A tryptophan, its broad indole ring set among small nonpolar and charged neighbors, was the most distinctive residue of this helical site on a Paenibacillus hemerythrin. The binder was an antibody Fv. All structures and outcomes here came from prediction rather than measurement, and real binding may differ.

Target sequence: MSMPCKSQANSEIAPEAELPKLLDRLKQDHAELLQVLMDLENQASQTEREADKNHAMVSLLHLRLWTLGFKEELNRHSEWEERELFPLLNICCQGHNTLSATPTLCDLEKDHELAMNYMDTFLRAVHALKSDSEAMPMKQAASYLTYACRILIKHLEQEEKLIYPLTEQVSTDTSYFSYD

Starting binder: VH: QVQLVQSGAEVKKPGASVKVSCKASGYYIGAYDIHWVRQAPGQGLEWMGTINPKDGKPNYAQKFQGRVSMTRDTSTSTVYMELSSLRYEDTAVYYCARDNSPALIYDTLGAPGYLLYWGQGTLVTVSS VL: QSVLTQPASVSGSPGQSITISCTGTSSDVGGDYAISWYQQHPGKAPKLMIYEDSFRPSGVSSRFSGSKSGNTASLTISGLQAEDEADYYCFSEISSGIFVFGGGTKLTVL

Predicted starting complex, target first:
């Protein structure tokens, strides 16, 4: 399937007024998400190495709260991309391959789902822990969060590398903008 | 290697304003709120307010409402605290400190703030 | 006067344990909000010793511990040493986005 998911609106609005604002938000959101992911990954890795079971349990409960908040913000960011950014760049991932301009971004959605599954597995693992749990289940729980963070860091970095060339493609189509 | 580096000491007259800067390095400034805290000679720590560097939204202690302005410049990774209508009792060391709870989590879950990284302090002296 | 009440001073001898309290004025203050503790030596910026009631940051001695019961938080220093002589402050959110320090406690090591 190579058809676009929706009709291209060639003459609706000058995208150059909207696109710089959307790209600024993308840069800010990704910088924030990446910083928090690096901090989560670092804390999860430290918890994997924690020898004191009581300290490890308290750390895992702290990380559970951070993971819940992060998941919510990541979902808002992804929804914003799908509703606002991707349509302006002619990107569609809804069940069909788009024209060749966006197929790699759609493939990255699978990595996002894998990372969310690891986060959900982390949350379930922490929920199953008890005050008398052994150290190995705690280390295993922390490792799920470590893996999720590493996948998402790579995902966000790859997504940026794929989006920026598409913005150059839109910018070089001067027939839409009629400026200069 | 998170660092907060503040502007230098200032001497001001009563009624003037002072603007203290706090330059952050080693992290993305938009991820964490910045607190401003002051300490008059021989006195305790006094919280003045916060700023969210991503959206520029501040929260001020009631005591300073109307006299304090907290702003940011994300392009230079710098936040500012300006205190106007200075009085002799405003003589203090002014600190910036980073809230180590991420702003996105704090806004969602109400995660508590805690101040791991501090600037070196800026002495502001109000004298005639 | 702070809404977080600390004793003005405490003292102890080397090797003893001491406890510094921090009490909020209601269950909404100090009860539902997490407490952090700061140590300050003269002329220096404060240093975070305890966060979220009982967590120690990396590099803080295990001699320092924190707890909270109701609207009272406690900082306990075991094996008291001369370098522990400093001012100690508790810190808490008291309403959404608004924070306060306790009045501070001067610890003297005799």
């Amino acid at each position: 399937m190579s058809m676009p998911c929706k009709s291209q609106a060639n003459s609706e609005i000058a995208p150059e007024a909207e696109l710089p604002k959307l790209l600024d938000r993308l840069k800010q959101d990704h910088a924030e998400l990446l910083q928090v992911l690096m901090d989560l990954e670092n804390q999860a890795s430290q918890t994997e190495r924690e020898a004191d079971k009581n300290h490890a349990m308290v750390s895992l409960l702290h990380l559970r709260l951070w993971t819940l908040g992060f998941k919510e913000e990541l979902n808002r960011h992804s929804e914003w991309e799908e509703r606002e950014l991707f349509p302006l760049l002619n990107i569609c991932c809804q069940g069909h391959n788009t024209l060749s301009a966006t197929p790699t971004l759609c493939d990255l959605e699978k990595d996002h789902e894998l990372a969310m599954n690891y986060m959900d597995t982390f949350l379930r693992a922490v929920h199953a822990l008890k005050s008398d749990s052994e150290a190995m289940p705690m280390k295993q729980a922390a490792s799920y969060l470590t893996y999720a963070c590493r996948i998402l860091i790579k995902h966000l970095e790859q997504e940026e590398k794929l989006i920026y060339p598409l913005t150059e493609q839109v910018s070089t189509d001067t027939s839409y903008f009629s400026y200069d | 290697q998170v660092q907060l580096v503040q502007s230098g000491a200032e001497v001001k007259k009563p009624g003037a304003s002072v603007k203290v800067s706090c330059k952050a390095s080693g992290y993305y400034i938009g991820a964490y709120d910045i607190h401003w805290v002051r300490q008059a000679p021989g006195q305790g720590l006094e919280w003045m307010g916060t700023i969210n560097p991503k959206d520029g939204k501040p929260n001020y202690a009631q005591k300073f409402q109307g006299r304090v302005s907290m702003t940011r410049d994300t392009s230079t990774s710098t936040v500012y605290m300006e205190l106007s209508s200075l009085r002799y009792e405003d003589t203090a060391v002014y600190y910036c400190a980073r809230d180590n709870s991420p702003a996105l989590i704090y806004d969602t879950l109400g995660a508590p703030g805690y101040l791991l990284y501090w600037g070196q302090g800026t002495l502001v002296t109000v004298s005639s | 006067q702070s809404v977080l009440t600390q004793p003005a001073s405490v003292s102890g001898s080397p090797g003893q344990s001491i406890t510094i309290s921090c009490t909020g004025t209601s269950s909404d203050v100090g009860g539902d909000y997490a407490i952090s503790w700061y140590q300050q030596h003269p002329g220096k910026a404060p240093k975070l010793m305890i966060y979220e009631d009982s967590f120690r940051p990396s590099g803080v001695s295990s001699r320092f511990s924190g707890s909270k019961s109701g609207n009272t938080a406690s900082l306990t220093i075991s094996g008291l040493q001369a370098e522990d002589e400093a001012d100690y402050y508790c810190f808490s959110e008291i309403s959404s986005g608004i924070f306060v320090f306790g009045g501070g406690t001067k610890l003297t090591v005799l």

The prefixes H: and L: mark the binder's heavy and light chains, each numbered sequentially, and unprefixed residues are the target's. At the start, CDR-H3 lay against the tryptophan, Trp66, while CDR-H1 met Ala31, Glu32, Gln35 and Asp39, and CDR-L2 reached Val58 and His62. Each design was built on the incumbent, the best so far, and compared with it.

## Design 1: CDR-H1

H:G30T scored far below the incumbent. The glycine had only grazed Glu32, and with threonine the complex could not be placed reliably, leaving no contacts to explain the drop.

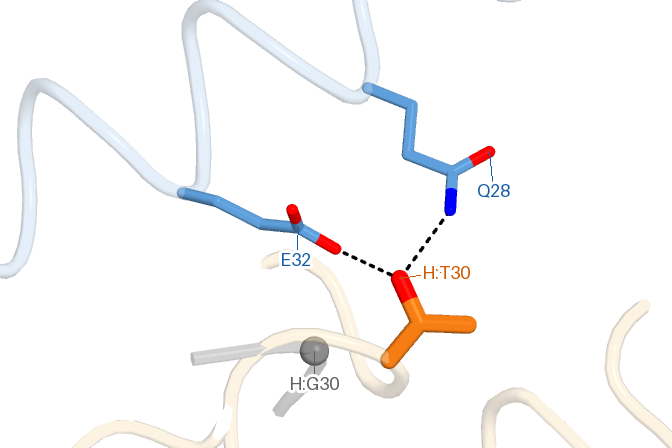
H:G30T near Gln28 and Glu32, with the old side chain gray, the new one orange and target residues blue. Here and below, any dashes link polar atoms that lie close in one sampled model; the text goes by what most predictions agree on, which may be fewer bonds.

## Design 2: CDR-H1 and CDR-L2

Together, H:A31V and L:F55L scored about level with the incumbent and were not kept. Valine added Glu32 to alanine's contact with Gln35, while leucine retained Val58 and His62 and also reached His55 and Ser59. Losses elsewhere, including the salt bridge from H:Lys54 to Asp29, may have offset the extra packing.

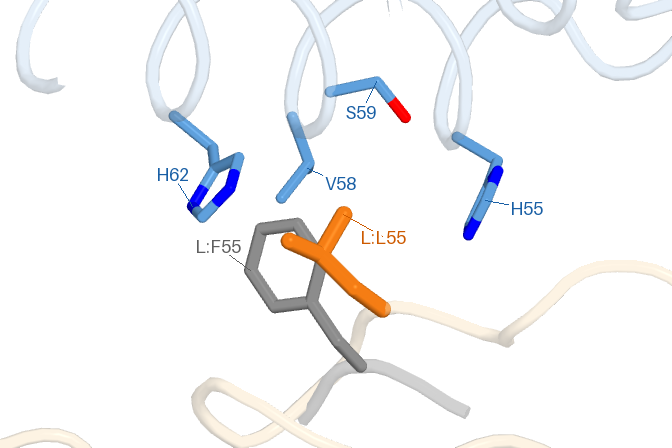
L:F55L beside His55, Val58, Ser59 and His62.

## Design 3: CDR-H1 and CDR-H3

The pair H:Y32F and H:I105Q scored far below the incumbent. No dependable pose emerged. Phenylalanine lacked the hydroxyl for H:Tyr32's hydrogen bond to Asp39, and glutamine put a polar amide where isoleucine had touched Trp66 and Gly69. Either could have been costly.

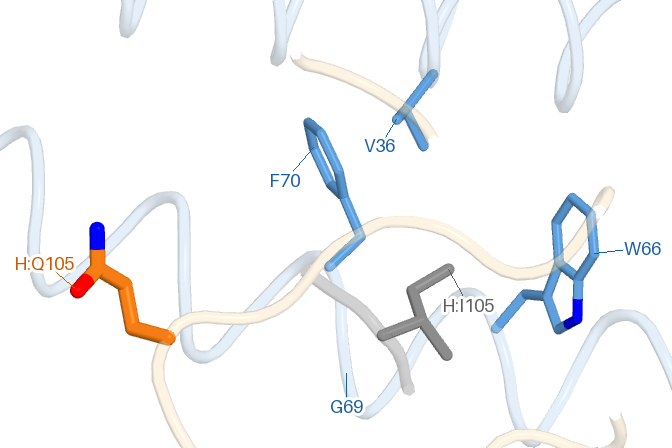
H:I105Q laid onto the earlier pose, near Val36, Trp66, Gly69 and Phe70.

## Design 4: CDR-H3

H:I105L scored above the incumbent and took its place. Leucine kept Trp66 and Gly69 and added Val36 and Phe70, while H:Leu109 also came against Trp66. With the same size as isoleucine but a branch farther from the backbone, leucine apparently fitted this nonpolar patch more fully.

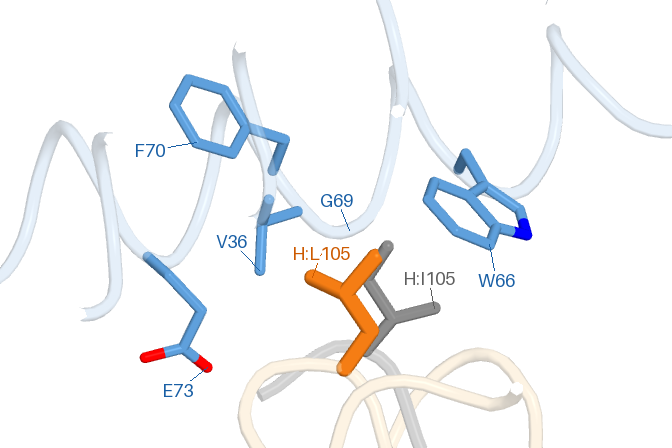
H:I105L among Val36, Trp66, Gly69, Phe70 and Glu73.

## Design 5: CDR-H3

With H:D107R the design scored much the same, so the incumbent stayed. The aspartate had made no lasting contact. Arginine formed a salt bridge to Glu73 but also approached Arg76, so attraction and repulsion may have cancelled.

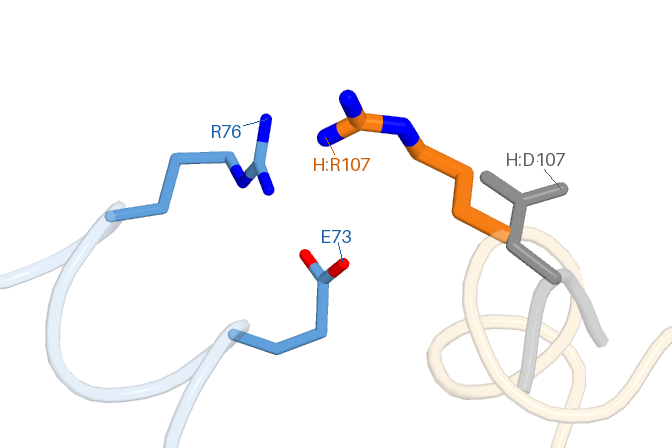
H:D107R near Glu73 and Arg76.

## Design 6: CDR-H3 and CDR-L2

Combining H:L104Y with L:R56E gave a design that scored far below the incumbent. Tyrosine hydrogen-bonded to the Trp66 backbone and reached Gly69, but gave up leucine's packing and backbone hydrogen bond with Glu32. Next door, H:Leu105 lost Gly69 and Phe70, suggesting that the larger ring crowded it. The light-chain replacement also lost a backbone hydrogen bond with His55, so the cost could not be assigned to one change.

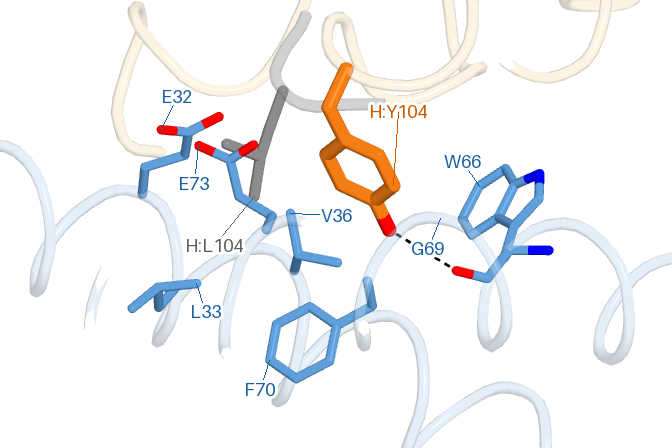
H:L104Y amid Glu32, Val36, Trp66, Gly69, Phe70 and Glu73.

## Design 7: CDR-H3

H:T108V scored roughly even with the incumbent and was set aside. Exchanging a hydroxyl for a methyl group kept the contact with Gly69 and added Leu65, evidently too small a gain to matter.

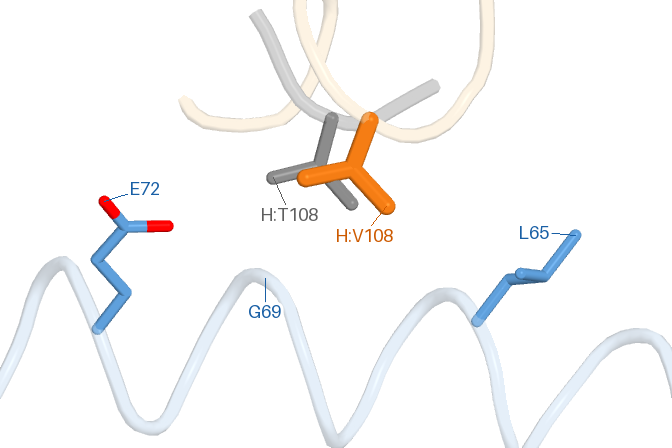
H:T108V beside Leu65, Gly69 and Glu72.

## Design 8: CDR-H3 and CDR-L2

A design carrying H:L109D and L:F55N scored far below the incumbent. Its placement on the target was uncertain. H:Leu109 had rested on Leu65 and Trp66, and L:Phe55 on Val58 and His62. Short polar side chains are costly to strip of water and probably suited these surfaces poorly, though neither was tested alone.

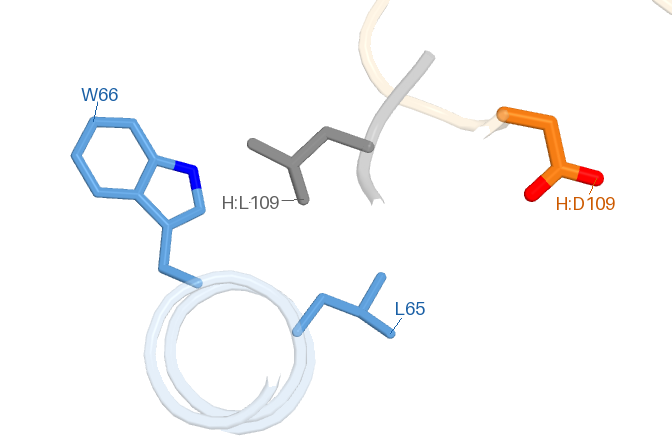
H:L109D laid onto the earlier pose, next to Leu65 and Trp66.

## Design 9: CDR-H1 and CDR-H3

H:Y28R with H:L104F scored far below the incumbent, and no trustworthy pose resulted. The tyrosine had covered Ala31, Glu32 and Gln35, and the leucine had sat among Glu32, Val36, Phe70 and Glu73. A second aromatic at H:104 hinted at limited room, but losing the ring at H:28 could equally have been responsible.

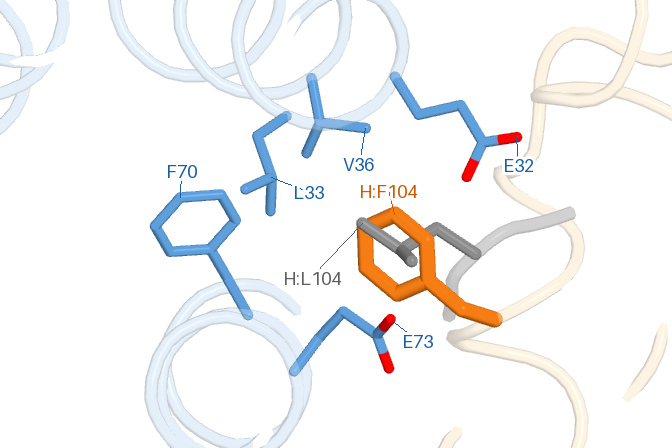
H:L104F among Glu32, Leu33, Val36, Phe70 and Glu73.

## Design 10: CDR-H1 and CDR-L2

The replacements H:Y28N and L:F55Y scored far below the incumbent. Asparagine kept only Ala31, losing Glu32 and both the packing and the backbone hydrogen bond with Gln35. H:Leu104 also let go of Glu32. The new light-chain tyrosine kept its old neighbors and added Ser59 and a hydrogen bond to the Val58 backbone, making H:28 the likelier source of trouble.

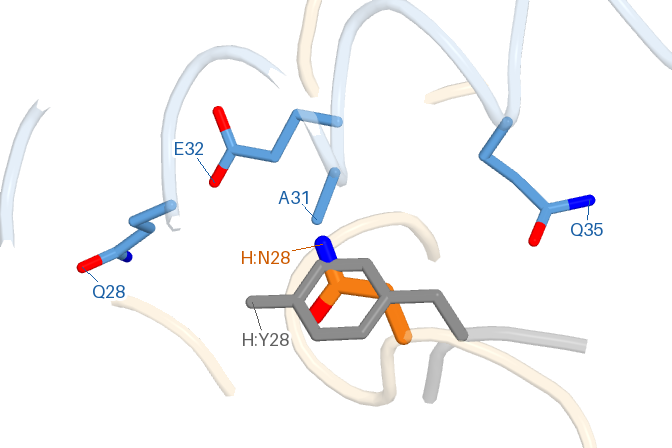
H:Y28N near Gln28, Ala31, Glu32 and Gln35.

## Design 11: CDR-H1

On its own, H:Y32S scored far below the incumbent. The prediction settled on no credible arrangement. Serine kept a hydroxyl but was probably too short to reach Asp39. Alongside the earlier phenylalanine, this suggested a need for both the ring's reach and its polar tip.

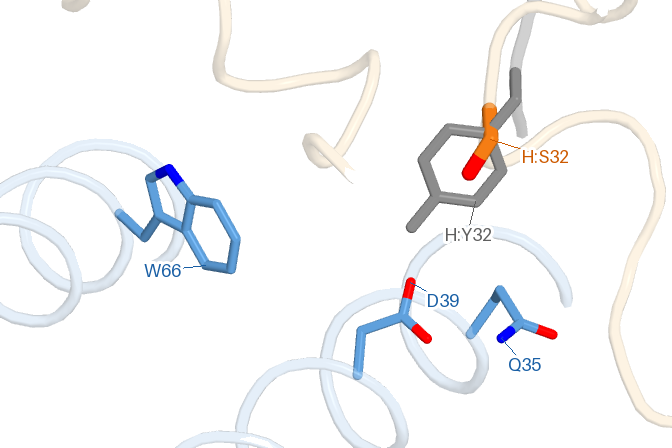
H:Y32S with Gln35, Asp39 and Trp66.

## Design 12: CDR-H1 and CDR-H3

H:G30I and H:D107R together scored above the incumbent, and both were carried forward. Where glycine had only brushed Glu32, isoleucine packed against Gln28, Ala31, Glu32 and Tyr176. Arginine again bridged to Glu73, now also lying against Arg76, and H:Ala24 through H:Gly26 met the target's C-terminal tail.

Because H:D107R alone had made little difference, the gain pointed to isoleucine, at least in arginine's company. Threonine's earlier result therefore seemed unlikely to reflect a lack of space; the position may have preferred a larger, wholly nonpolar side chain.

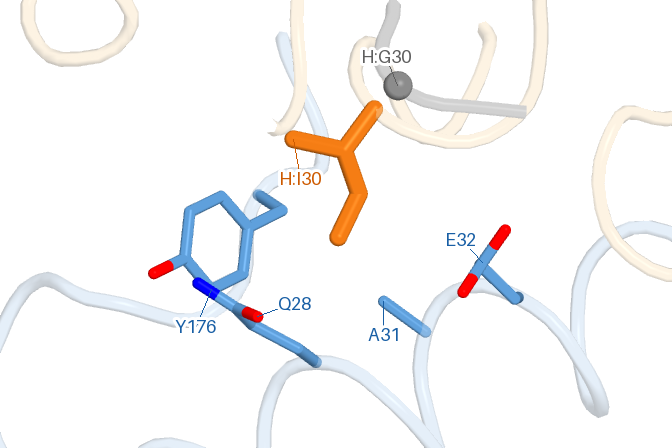
H:G30I against Gln28, Ala31, Glu32 and Tyr176.

## Design 13: CDR-H3

Adding H:S101M and H:L105V produced a design that scored above the incumbent and succeeded it. Methionine reached Trp66 from a position where serine had made no stable contact, while valine kept only Trp66 of leucine's partners.

The pose shifted. H:Tyr32 came against Trp66, H:Leu104 gained Phe70 and H:Lys54 regained its salt bridge to Asp29, while the tail contacts of H:Ala24 through H:Gly26 disappeared. Closer packing around the indole may have outweighed the losses, but neither replacement could be credited separately.

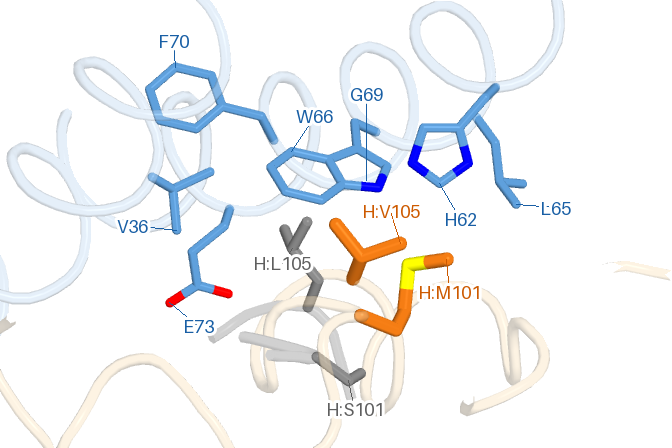
H:L105V and H:S101M with Val36, His62, Leu65, Trp66, Gly69, Phe70 and Glu73.

## Design 14: CDR-H1 and CDR-H3

With H:A31V and H:R107H, the design scored far below the incumbent. Valine again added Glu32. Arginine had by now been bridging both Glu32 and Glu73, whereas the shorter, mostly neutral histidine held neither. H:Tyr32 also lost Trp66, and H:Lys54 lost Asp29. Since valine had been tolerated in Design 2, the missing arginine was the stronger suspect, although the background had changed.

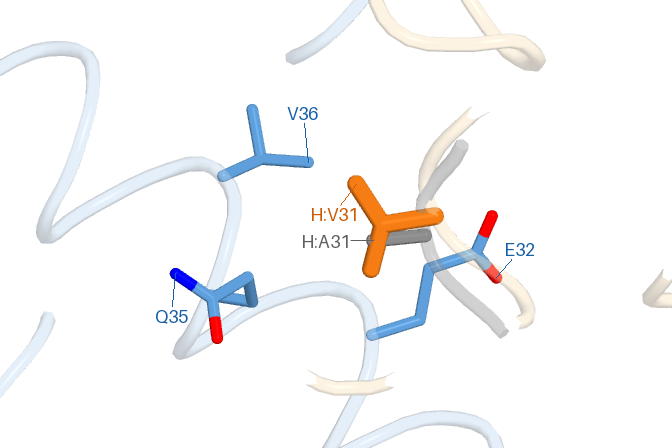
H:A31V beside Glu32, Gln35 and Val36.

## Design 15: CDR-H1 and CDR-H3

H:Y27F paired with H:L109F scored below the incumbent. Either ring at H:27 only skimmed Gln35, and H:Phe109 touched Leu65, Leu68 and Gly69 just as leucine had. Elsewhere H:Ala111 lost Leu65 and H:Tyr32 lost Trp66, so the added bulk may have disturbed the fit, though the contacts gave no clear answer.

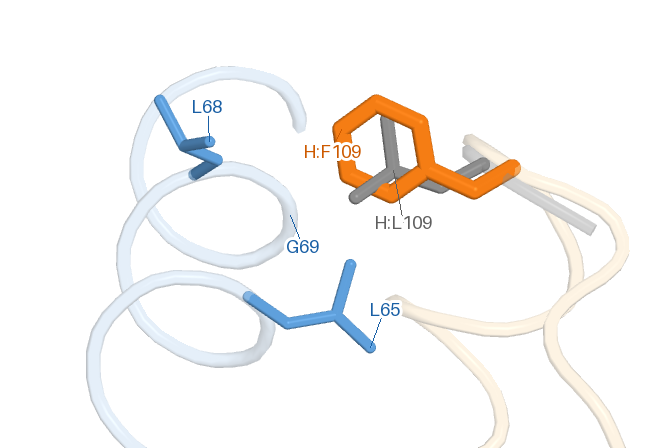
H:L109F against Leu65, Leu68 and Gly69.

## Design 16: CDR-H1 and CDR-H2

The combination of H:Y27H and H:K54H scored below the incumbent. H:His27 lost a marginal contact with Gln35. H:His54 still packed on Gln28 and Glu32 and hydrogen-bonded to the Gln28 backbone, but lysine's salt bridges to Asp29 and Glu32 were gone, and H:Met101 left Trp66. The lost charge was a plausible cause, though it was not isolated.

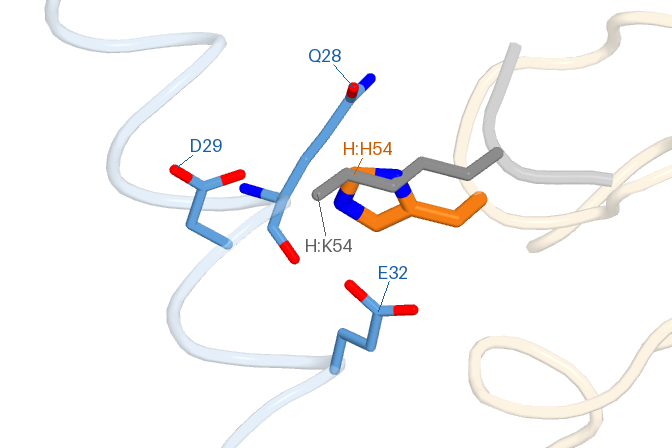
H:K54H near Gln28, Asp29 and Glu32.

## What the predictions favored

Design 13 was the best overall and scored far above the start, with a confidently predicted interface. Its net replacements were H:G30I, H:S101M, H:I105V and H:D107R.

Final binder: VH: QVQLVQSGAEVKKPGASVKVSCKASGYYIIAYDIHWVRQAPGQGLEWMGTINPKDGKPNYAQKFQGRVSMTRDTSTSTVYMELSSLRYEDTAVYYCARDNMPALVYRTLGAPGYLLYWGQGTLVTVSS VL: QSVLTQPASVSGSPGQSITISCTGTSSDVGGDYAISWYQQHPGKAPKLMIYEDSFRPSGVSSRFSGSKSGNTASLTISGLQAEDEADYYCFSEISSGIFVFGGGTKLTVL

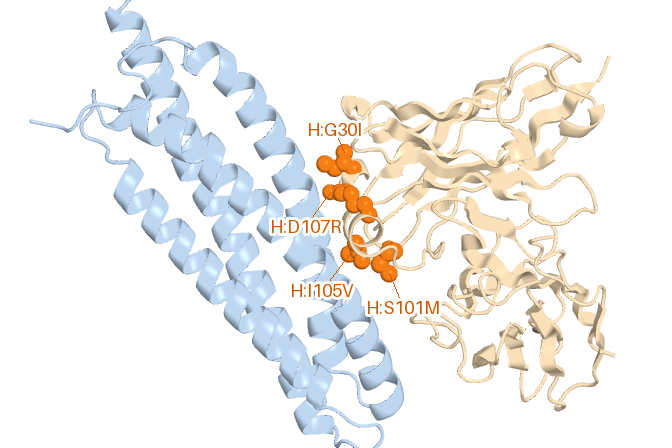
The final complex, with the target pale blue, the binder pale orange and side chains that differ from the start as orange spheres.

The predictions favored nonpolar cover for Trp66, supplied by H:Met101, H:Pro102, H:Val105 and the ring of H:Tyr32, whose hydroxyl reached Asp39. Leucines at H:104 and H:109 suited the patches around Phe70 and Leu65. Along the helix bearing Ala31 and Gln35, the preference was for tyrosine at H:28 and isoleucine at H:30. Long, positive side chains at H:54 and H:107 matched the acidic Asp29, Glu32 and Glu73, while L:Glu52, L:Phe55 and H:Tyr114 held the edge at Val58 and His62.

The clearest replacements to avoid, each tested alone, were serine at H:32 and threonine at H:30. Evidence from paired replacements also argued against aromatics at H:104 or H:109, polar side chains at H:105 or H:109, removing the ring at H:28, and histidine in place of either positive charge.